# Fitting a helical minibinder to a HicB family antitoxin

The binding site on this target, a HicB family antitoxin of a type II toxin-antitoxin system, poses a mixed chemical problem. Nonpolar side chains lie beside an exposed strand, and acidic residues border both. Covering such a surface displaces water, which is favorable over hydrocarbon but costly wherever a polar group is left without a partner.

The target sequence is: MKKNLPDRYFYPAVFIYEDGQEIAVDFPDLGVATSGTSEDDALLSARELLGCVMCGLEEDGEPIPAPSALSAIQPKENERVVLVDAYMPSVRLASVNRSVNRTVTLPAWLNAAALERNVNFSQVLQDALKHQLHLA

The starting minibinder, 71 residues long, is: SEESRKQLKSMAYIFEYASANVLEEDYEELLELFEEFIRRWEAAGGNSKEIAEEYSMKMFALTKEILRRNQ

A model of the two together, with the target as the first chain:
Amino acid sequence: MKKNLPDRYFYPAVFIYEDGQEIAVDFPDLGVATSGTSEDDALLSARELLGCVMCGLEEDGEPIPAPSALSAIQPKENERVVLVDAYMPSVRLASVNRSVNRTVTLPAWLNAAALERNVNFSQVLQDALKHQLHLA
Amino acid sequence: SEESRKQLKSMAYIFEYASANVLEEDYEELLELFEEFIRRWEAAGGNSKEIAEEYSMKMFALTKEILRRNQ
Repeated sequence: MKKNLPDRYFYPAVFIYEDGQEIAVDFPDLGVATSGTSEDDALLSARELLGCVMCGLEEDGEPIPAPSALSAIQPKENERVVLVDAYMPSVRLASVNRSVNRTVTLPAWLNAAALERNVNFSQVLQDALKHQLHLA
Repeated sequence: SEESRKQLKSMAYIFEYASANVLEEDYEELLELFEEFIRRWEAAGGNSKEIAEEYSMKMFALTKEILRRNQ
């Protein structure tokens, strides 16, 4: 049940340091990455990314991947494992206030296929809703 | 597969987050980047952690740039 969602998620991230490059941040359990120009910026970007992905999983009712233990991640010499958290109530509130015209989530493959065919999303959605509501 | 589905959903969540905070002209840039992800990801067999990570980083970088120039 989604009623008892946690206030915080904690996931290990790998901060990657290479001379002349921004600090990359990878979430091995989630398969996403971001970067920052400084450690502070990288951490804040990582928190934002974590919140964004977790909020999406929650909204879709998807299984939440279990976070790996920090000890299970073997960083290279130029990497550091950092536990990153996201405070979810603010993320969820921002998501609710985002759109007045209904932002829908579609599988990315379906979205891409529709775009290739130049589908008018608004027209399709309007027609489907009218049918369901018996307003044809 | 499970990994393919997760890669695609994660990118979709990032796209939705990025597009909620942008002007219409900036939305086109984000959409082009997402479509580029789909093309390369499908060309790689619809399962590439490397491509998914590459584009999550690019999407967040573009979002930051858009916010910077709209201040």

All structures and outcomes here come from computed predictions, and none is a measurement.

Helices 1 and 3 of the starting binder form the interface. On helix 1, Arg5 and Lys9 meet the target's acidic Asp60–Glu62 segment, while Tyr13, Ile14 and Tyr17 lie along the target helix bearing Glu48, Leu49 and Gly56. Helix 3 follows the target strand from Gly31 to Ser35. Each candidate is made from, and compared with, the best design so far, called the baseline. Substitutions always refer to the binder.

## 1. Phe34→Gly

When Phe34→Gly is introduced, the predicted complex is far weaker. Neither residue at this helix 2 position makes steady contact with the target, yet the modelled binder adopts a different pose. Glycine removes a large nonpolar side chain and favors helices poorly, so the likely cause is damage to the fold that supports the binding helices. The starting design remains the baseline.

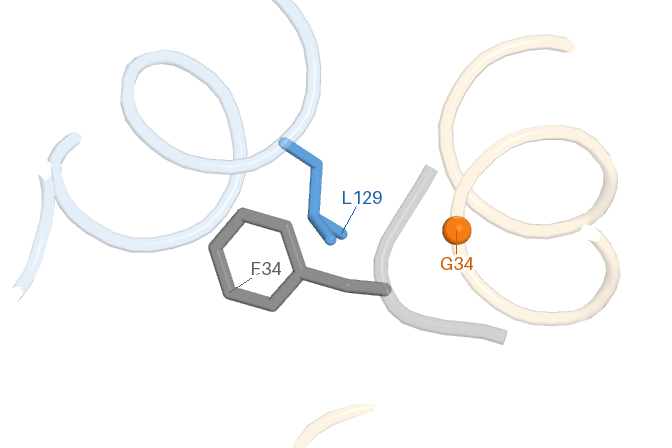
Phe34→Gly is shown with the old binder laid onto the new pose, the old side chain in gray, the new residue in orange and target Leu129 in blue. Dashes in these pictures mark polar contacts in a single prediction; the description keeps to bonds found in a majority of the models.

## 2. Ala20→Gly

The Ala20→Gly variant is predicted to bind much less tightly than the baseline. Ala20, on helix 1, rests against target Arg98. Glycine gives up that contact and instead forms a backbone-to-backbone hydrogen bond with target Val96. The new bond apparently cannot repay the loss of the methyl group, which offers both packing and helix stability. Alanine stays.

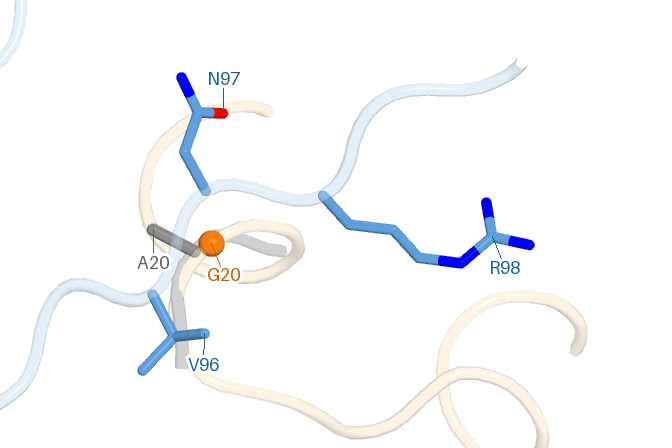
Ala20→Gly is shown with target Val96, Asn97 and Arg98, the old binder laid onto the new pose.

## 3. Glu35→Ile and Glu53→Val

Applied together, Glu35→Ile and Glu53→Val yield predicted binding about equal to the baseline's. Position 35, on helix 2, has no steady target contact in either form. On helix 3, Glu53 lies against target Gly31, Val32 and Ala33 but brings its negative charge near target Asp26. Valine removes that repulsion and keeps only the Gly31 contact, while binder Glu2 now approaches the like-charged target Glu62. Gains and losses may cancel, although the substitutions are not tested separately. Neither is carried forward.

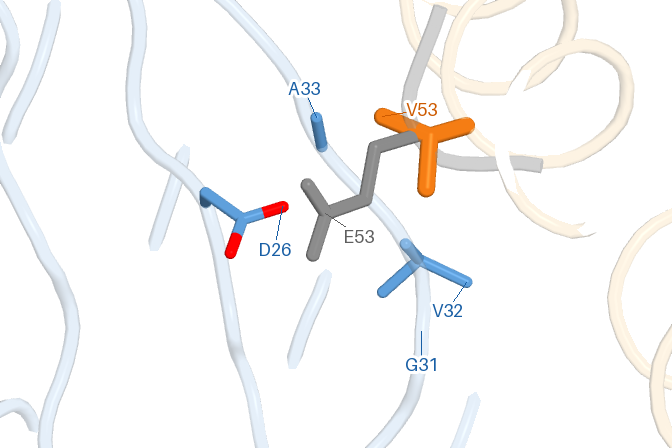
Glu53→Val is shown with target Asp26, Gly31, Val32 and Ala33.

## 4. Phe60→Ser

The prediction classes Phe60→Ser as affinity-reducing. From helix 3, the phenylalanine ring covers target Thr34, Glu48 and Leu49, spanning strand and helix. Serine reaches only Thr34, and a small polar group probably leaves this surface poorly buried. The baseline is unchanged.

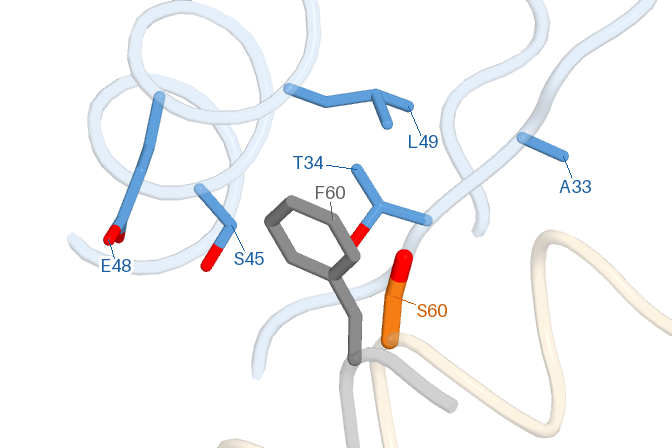
Phe60→Ser is shown with target Thr34, Glu48, Leu49 and their neighbors.

## 5. Tyr17→Pro

With Tyr17→Pro in place, the complex is expected to be far weaker. Tyr17, on helix 1, hydrogen-bonds to target Glu48 and lies against both that residue and target Cys52. The variant cannot be placed reliably on the target, so its contacts are unknown. Proline lacks the amide hydrogen needed within a helix, and it plausibly distorts helix 1 as well as removing the tyrosine's interactions. Tyrosine is retained.

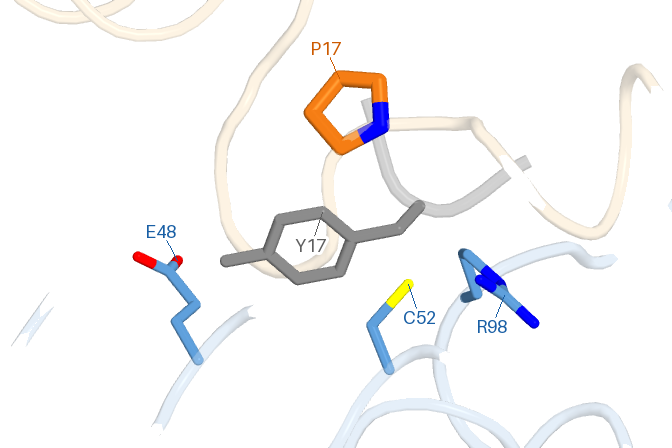
Tyr17→Pro is shown with target Glu48, Cys52 and Arg98, the variant laid onto the earlier design's pose.

## 6. Glu53→Arg

The Glu53→Arg variant is predicted to bind more tightly than the baseline. Arginine preserves the glutamate's contacts with target Gly31, Val32 and Ala33, and it also lies against target Asp26 and forms a salt bridge with it. Repulsion thus becomes attraction. This may explain the contrast with candidate 3, where valine removes the charge but offers the aspartate no partner. Arg53 enters the baseline.

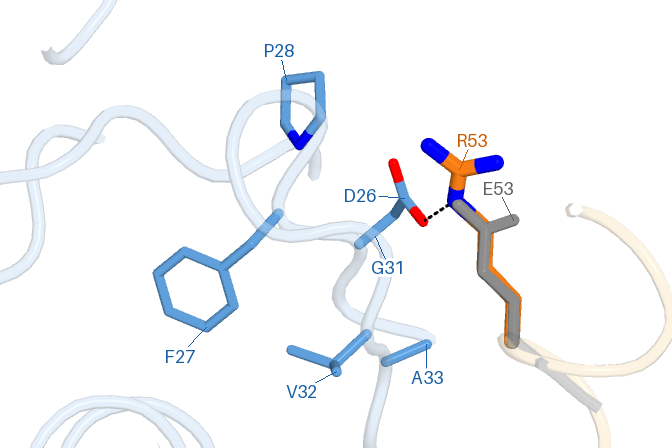
Glu53→Arg is shown with target Asp26, Gly31, Val32, Ala33 and their neighbors.

## 7. Ser10→Leu

Ser10→Leu yields a tighter binder in the model. Serine at this helix 1 position only grazes target Leu30 and Val32, whereas leucine settles against target Val32, Val53 and Leu57. The gain probably comes from burying these nonpolar residues, perhaps helped by leucine's stronger preference for helices. Leu10 is carried forward.

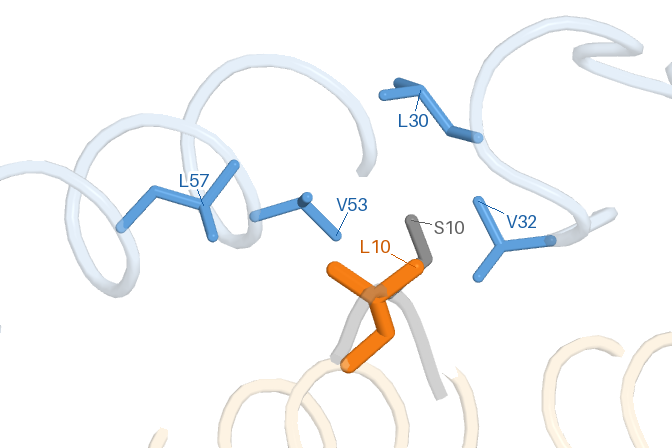
Ser10→Leu is shown with target Leu30, Val32, Val53 and Leu57.

## 8. Arg53→His

Arg53→His is computed to reduce affinity. In the current baseline, arginine forms its salt bridge with target Asp26 and touches target Ala33. Histidine hydrogen-bonds to Asp26 and lies along target Gly31, Val32 and Ala33, while binder Gln7 gains packing against Gly31 and a hydrogen bond to its backbone. Histidine is mostly uncharged at neutral pH, so the result suggests that the charge pair is worth more than these added contacts. Arginine stays.

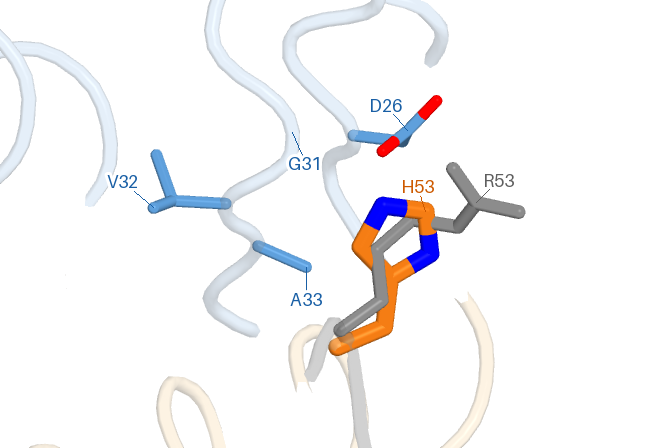
Arg53→His is shown with target Asp26, Gly31, Val32 and Ala33.

## 9. Ile14→Met and Tyr17→His

When Ile14→Met and Tyr17→His are introduced on helix 1, the modelled complex is weaker. Ile14 touches target Val32, Leu49 and Val53, and methionine loses Val53. Histidine keeps the tyrosine's hydrogen bond to target Glu48 and its packing against Glu48 and Cys52, though with a smaller ring. Elsewhere, binder Phe60 gains contact with target Cys52, and binder Glu2 nears the like charge of target Glu62. Either substitution, or both, could be responsible, and neither is kept.

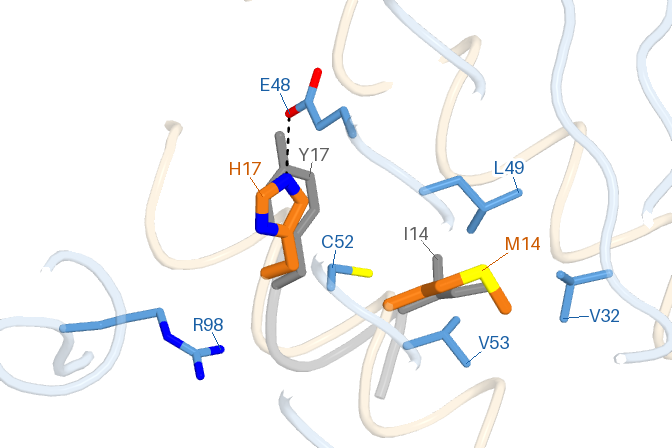
Ile14→Met and Tyr17→His are shown with target Val32, Glu48, Leu49, Cys52, Val53 and Arg98.

## 10. Ile14→Leu

The Ile14→Leu variant is expected to bind less tightly than the baseline. Leucine retains contact with target Leu49 but loses Val32 and Val53, and binder Leu10 no longer reaches target Leu57. Because isoleucine and leucine are isomers, the comparison points to shape: branching next to the backbone seems to fit this surface better. Ile14 remains.

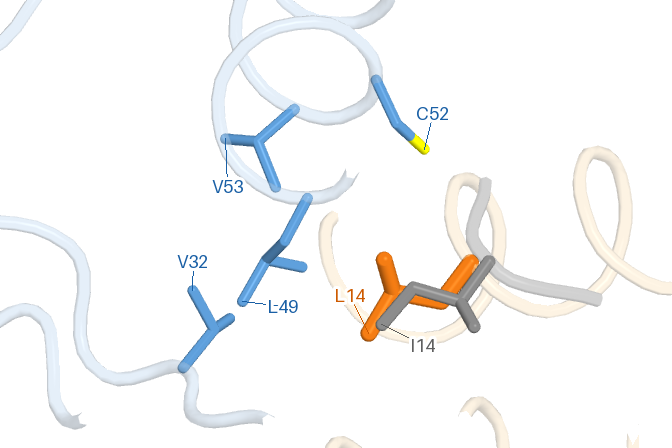
Ile14→Leu is shown with target Val32, Leu49, Cys52 and Val53.

## 11. Ile38→Leu

Ile38→Leu yields a binder predicted to be about equivalent to the baseline. Position 38 lies on helix 2, and neither side chain steadily engages the target. The exchange that is costly at position 14 is tolerated here, presumably because the binder's fold accepts either shape. The baseline keeps isoleucine.

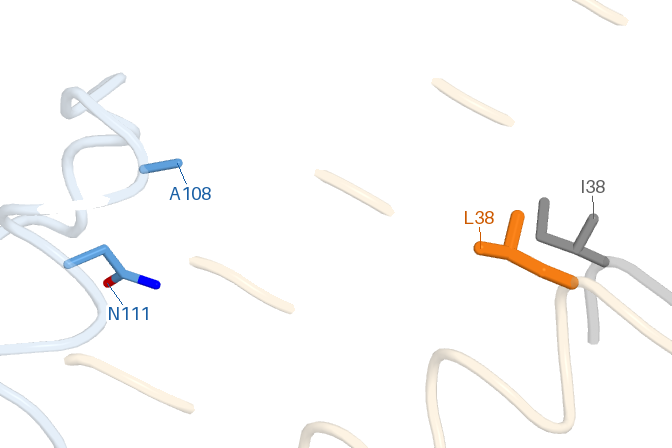
Ile38→Leu is shown with target Ala108 and Asn111.

## 12. Ala52→Val

The prediction classes Ala52→Val as affinity-enhancing. Alanine, on helix 3, just brushes target Gly31, and valine makes similarly faint contact with target Gly31 and Val32. Meanwhile binder Phe60 gains contact with target Cys52, and binder Leu10 loses target Leu57. These small shifts do not clearly explain the improvement. Val52 joins the baseline.

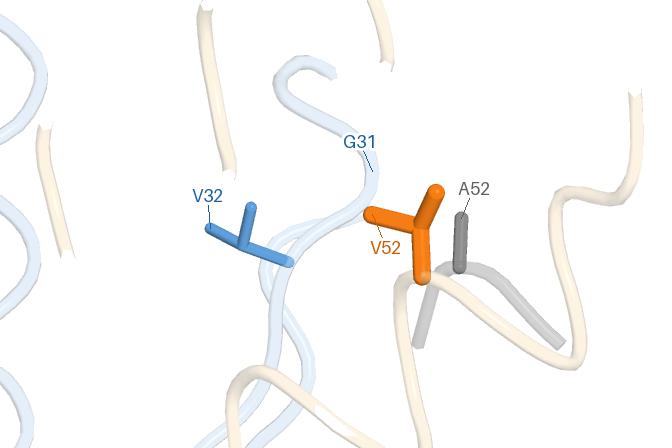
Ala52→Val is shown with target Gly31 and Val32.

## 13. Ile14→Phe

When Ile14→Phe is introduced, the predicted complex is far weaker. Isoleucine in this baseline touches target Val32 and Leu49, and the ring extends that reach to Cys52 and Val53. However, binder Lys9 loses its packing against target Glu62, and binder Tyr13 loses target Leu57. The bulky ring may force helix 1 out of its preferred seating, so that one residue gains contacts at its neighbors' expense. Isoleucine is retained.

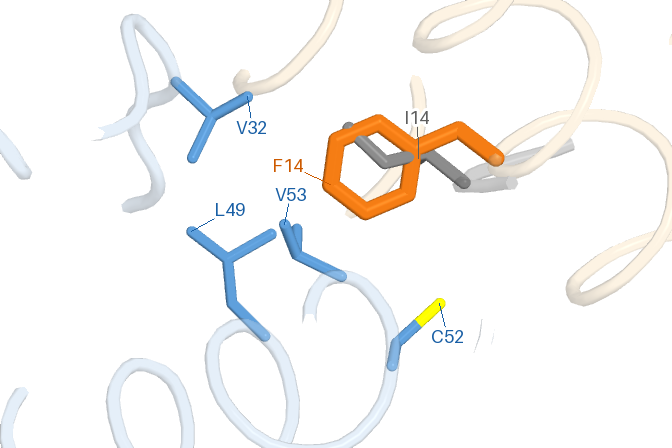
Ile14→Phe is shown with target Val32, Leu49, Cys52 and Val53.

## 14. Phe60→Met and Thr63→Tyr

The variant carrying Phe60→Met and Thr63→Tyr is predicted to bind more tightly than the baseline. Methionine keeps the phenylalanine's contacts with target Thr34 and Leu49 but gives up Glu48 and Cys52. One turn along helix 3, where threonine has no steady contact, tyrosine lies against target Glu48 and hydrogen-bonds to it. Binder Lys64 also gains packing against target Ser45.

The pair appears to divide the work: methionine covers the nonpolar Leu49, which serine misses in candidate 4, while tyrosine gives the glutamate a polar partner. Neither substitution is tested alone, so the gain belongs to the pair, and both are carried forward.

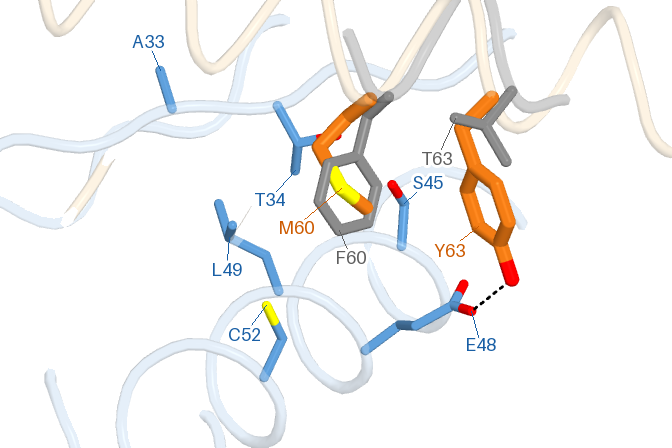
Phe60→Met and Thr63→Tyr are shown with target Ala33, Thr34, Ser45, Glu48, Leu49 and Cys52.

## 15. Ala20→Ser

Ala20→Ser yields about the same computed binding as the baseline. Serine keeps the contact with target Arg98 that glycine loses in candidate 2, and adds a hydrogen bond to it. That bond may merely replace bonds to water, or be offset by serine's weaker helix preference. Alanine stays.

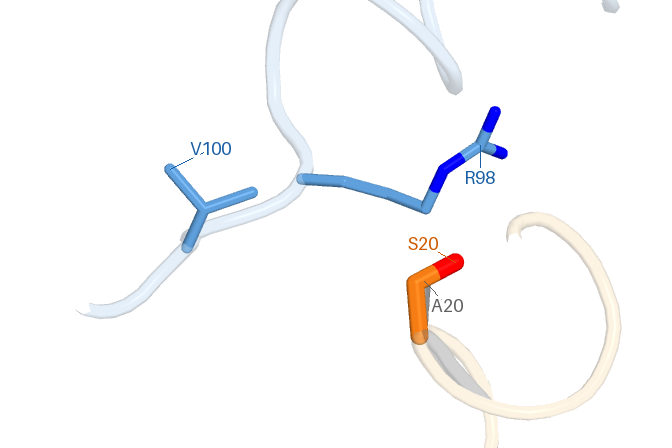
Ala20→Ser is shown with target Arg98 and Val100.

## 16. Leu8→Ile

Leu8→Ile is predicted to be affinity-neutral. Leucine, on helix 1, only skims target Leu133, His134 and Leu135, and isoleucine makes no lasting contact. Such peripheral touches probably contribute little. The substitution is not kept.

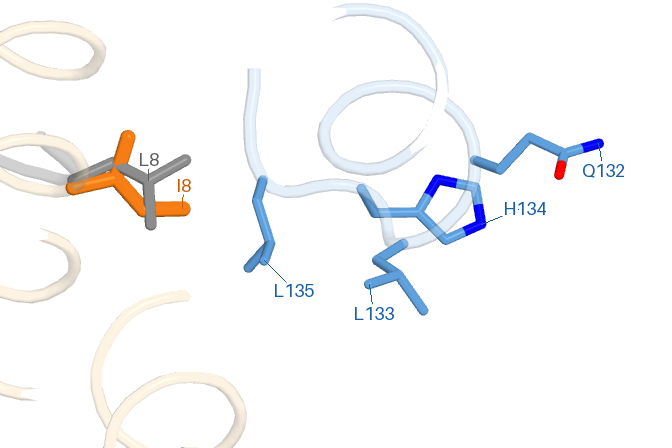
Leu8→Ile is shown with target Gln132, Leu133, His134 and Leu135.

## The resulting design

Candidate 14 is the best overall, combining Ser10→Leu, Ala52→Val, Glu53→Arg, Phe60→Met and Thr63→Tyr. Its predicted binding is far better than that of the starting design, and its interface is modelled with confidence.

Its sequence is: SEESRKQLKLMAYIFEYASANVLEEDYEELLELFEEFIRRWEAAGGNSKEIVREYSMKMMALYKEILRRNQ

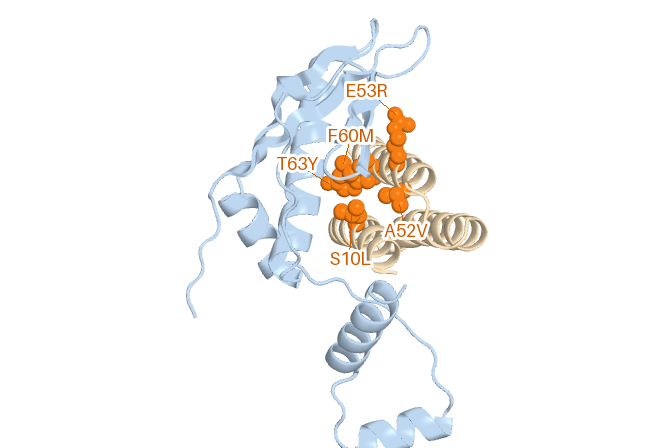
The whole final complex is shown with the target in pale blue, the binder in pale orange and the side chains that differ from the start as orange spheres.

## What this target wants from a binder

The predictions favor a closely fitted nonpolar center over target Val32, Thr34 and Leu49. On the binder, this means leucine over serine at position 10, isoleucine over leucine or phenylalanine at 14, and a sizeable nonpolar residue at 60, with Met60 alongside Tyr63 the best arrangement tried. Valine is preferred to alanine at 52, for unclear reasons.

Around that center, they favor partners for the target's acids: a positive arginine at binder position 53 for Asp26, and tyrosines at 17 and 63 for Glu48. The model also pairs binder Arg5 and Lys9 with target Glu62, Lys9 and Tyr13 with target Asp60, and Lys64 with target Asp41, while binder Ser56 and Met57 hydrogen-bond to the backbone of target Ala33. No candidate varies this latter group, so its importance is inferred from contacts alone.

The predictions disfavor glycine at binder position 20, where alanine or serine serves, proline at 17, and glycine in place of Phe34, even though that residue makes no steady target contact. They favor intact helices presenting side chains of suitable shape and charge, and extra contacts alone do not ensure tighter predicted binding.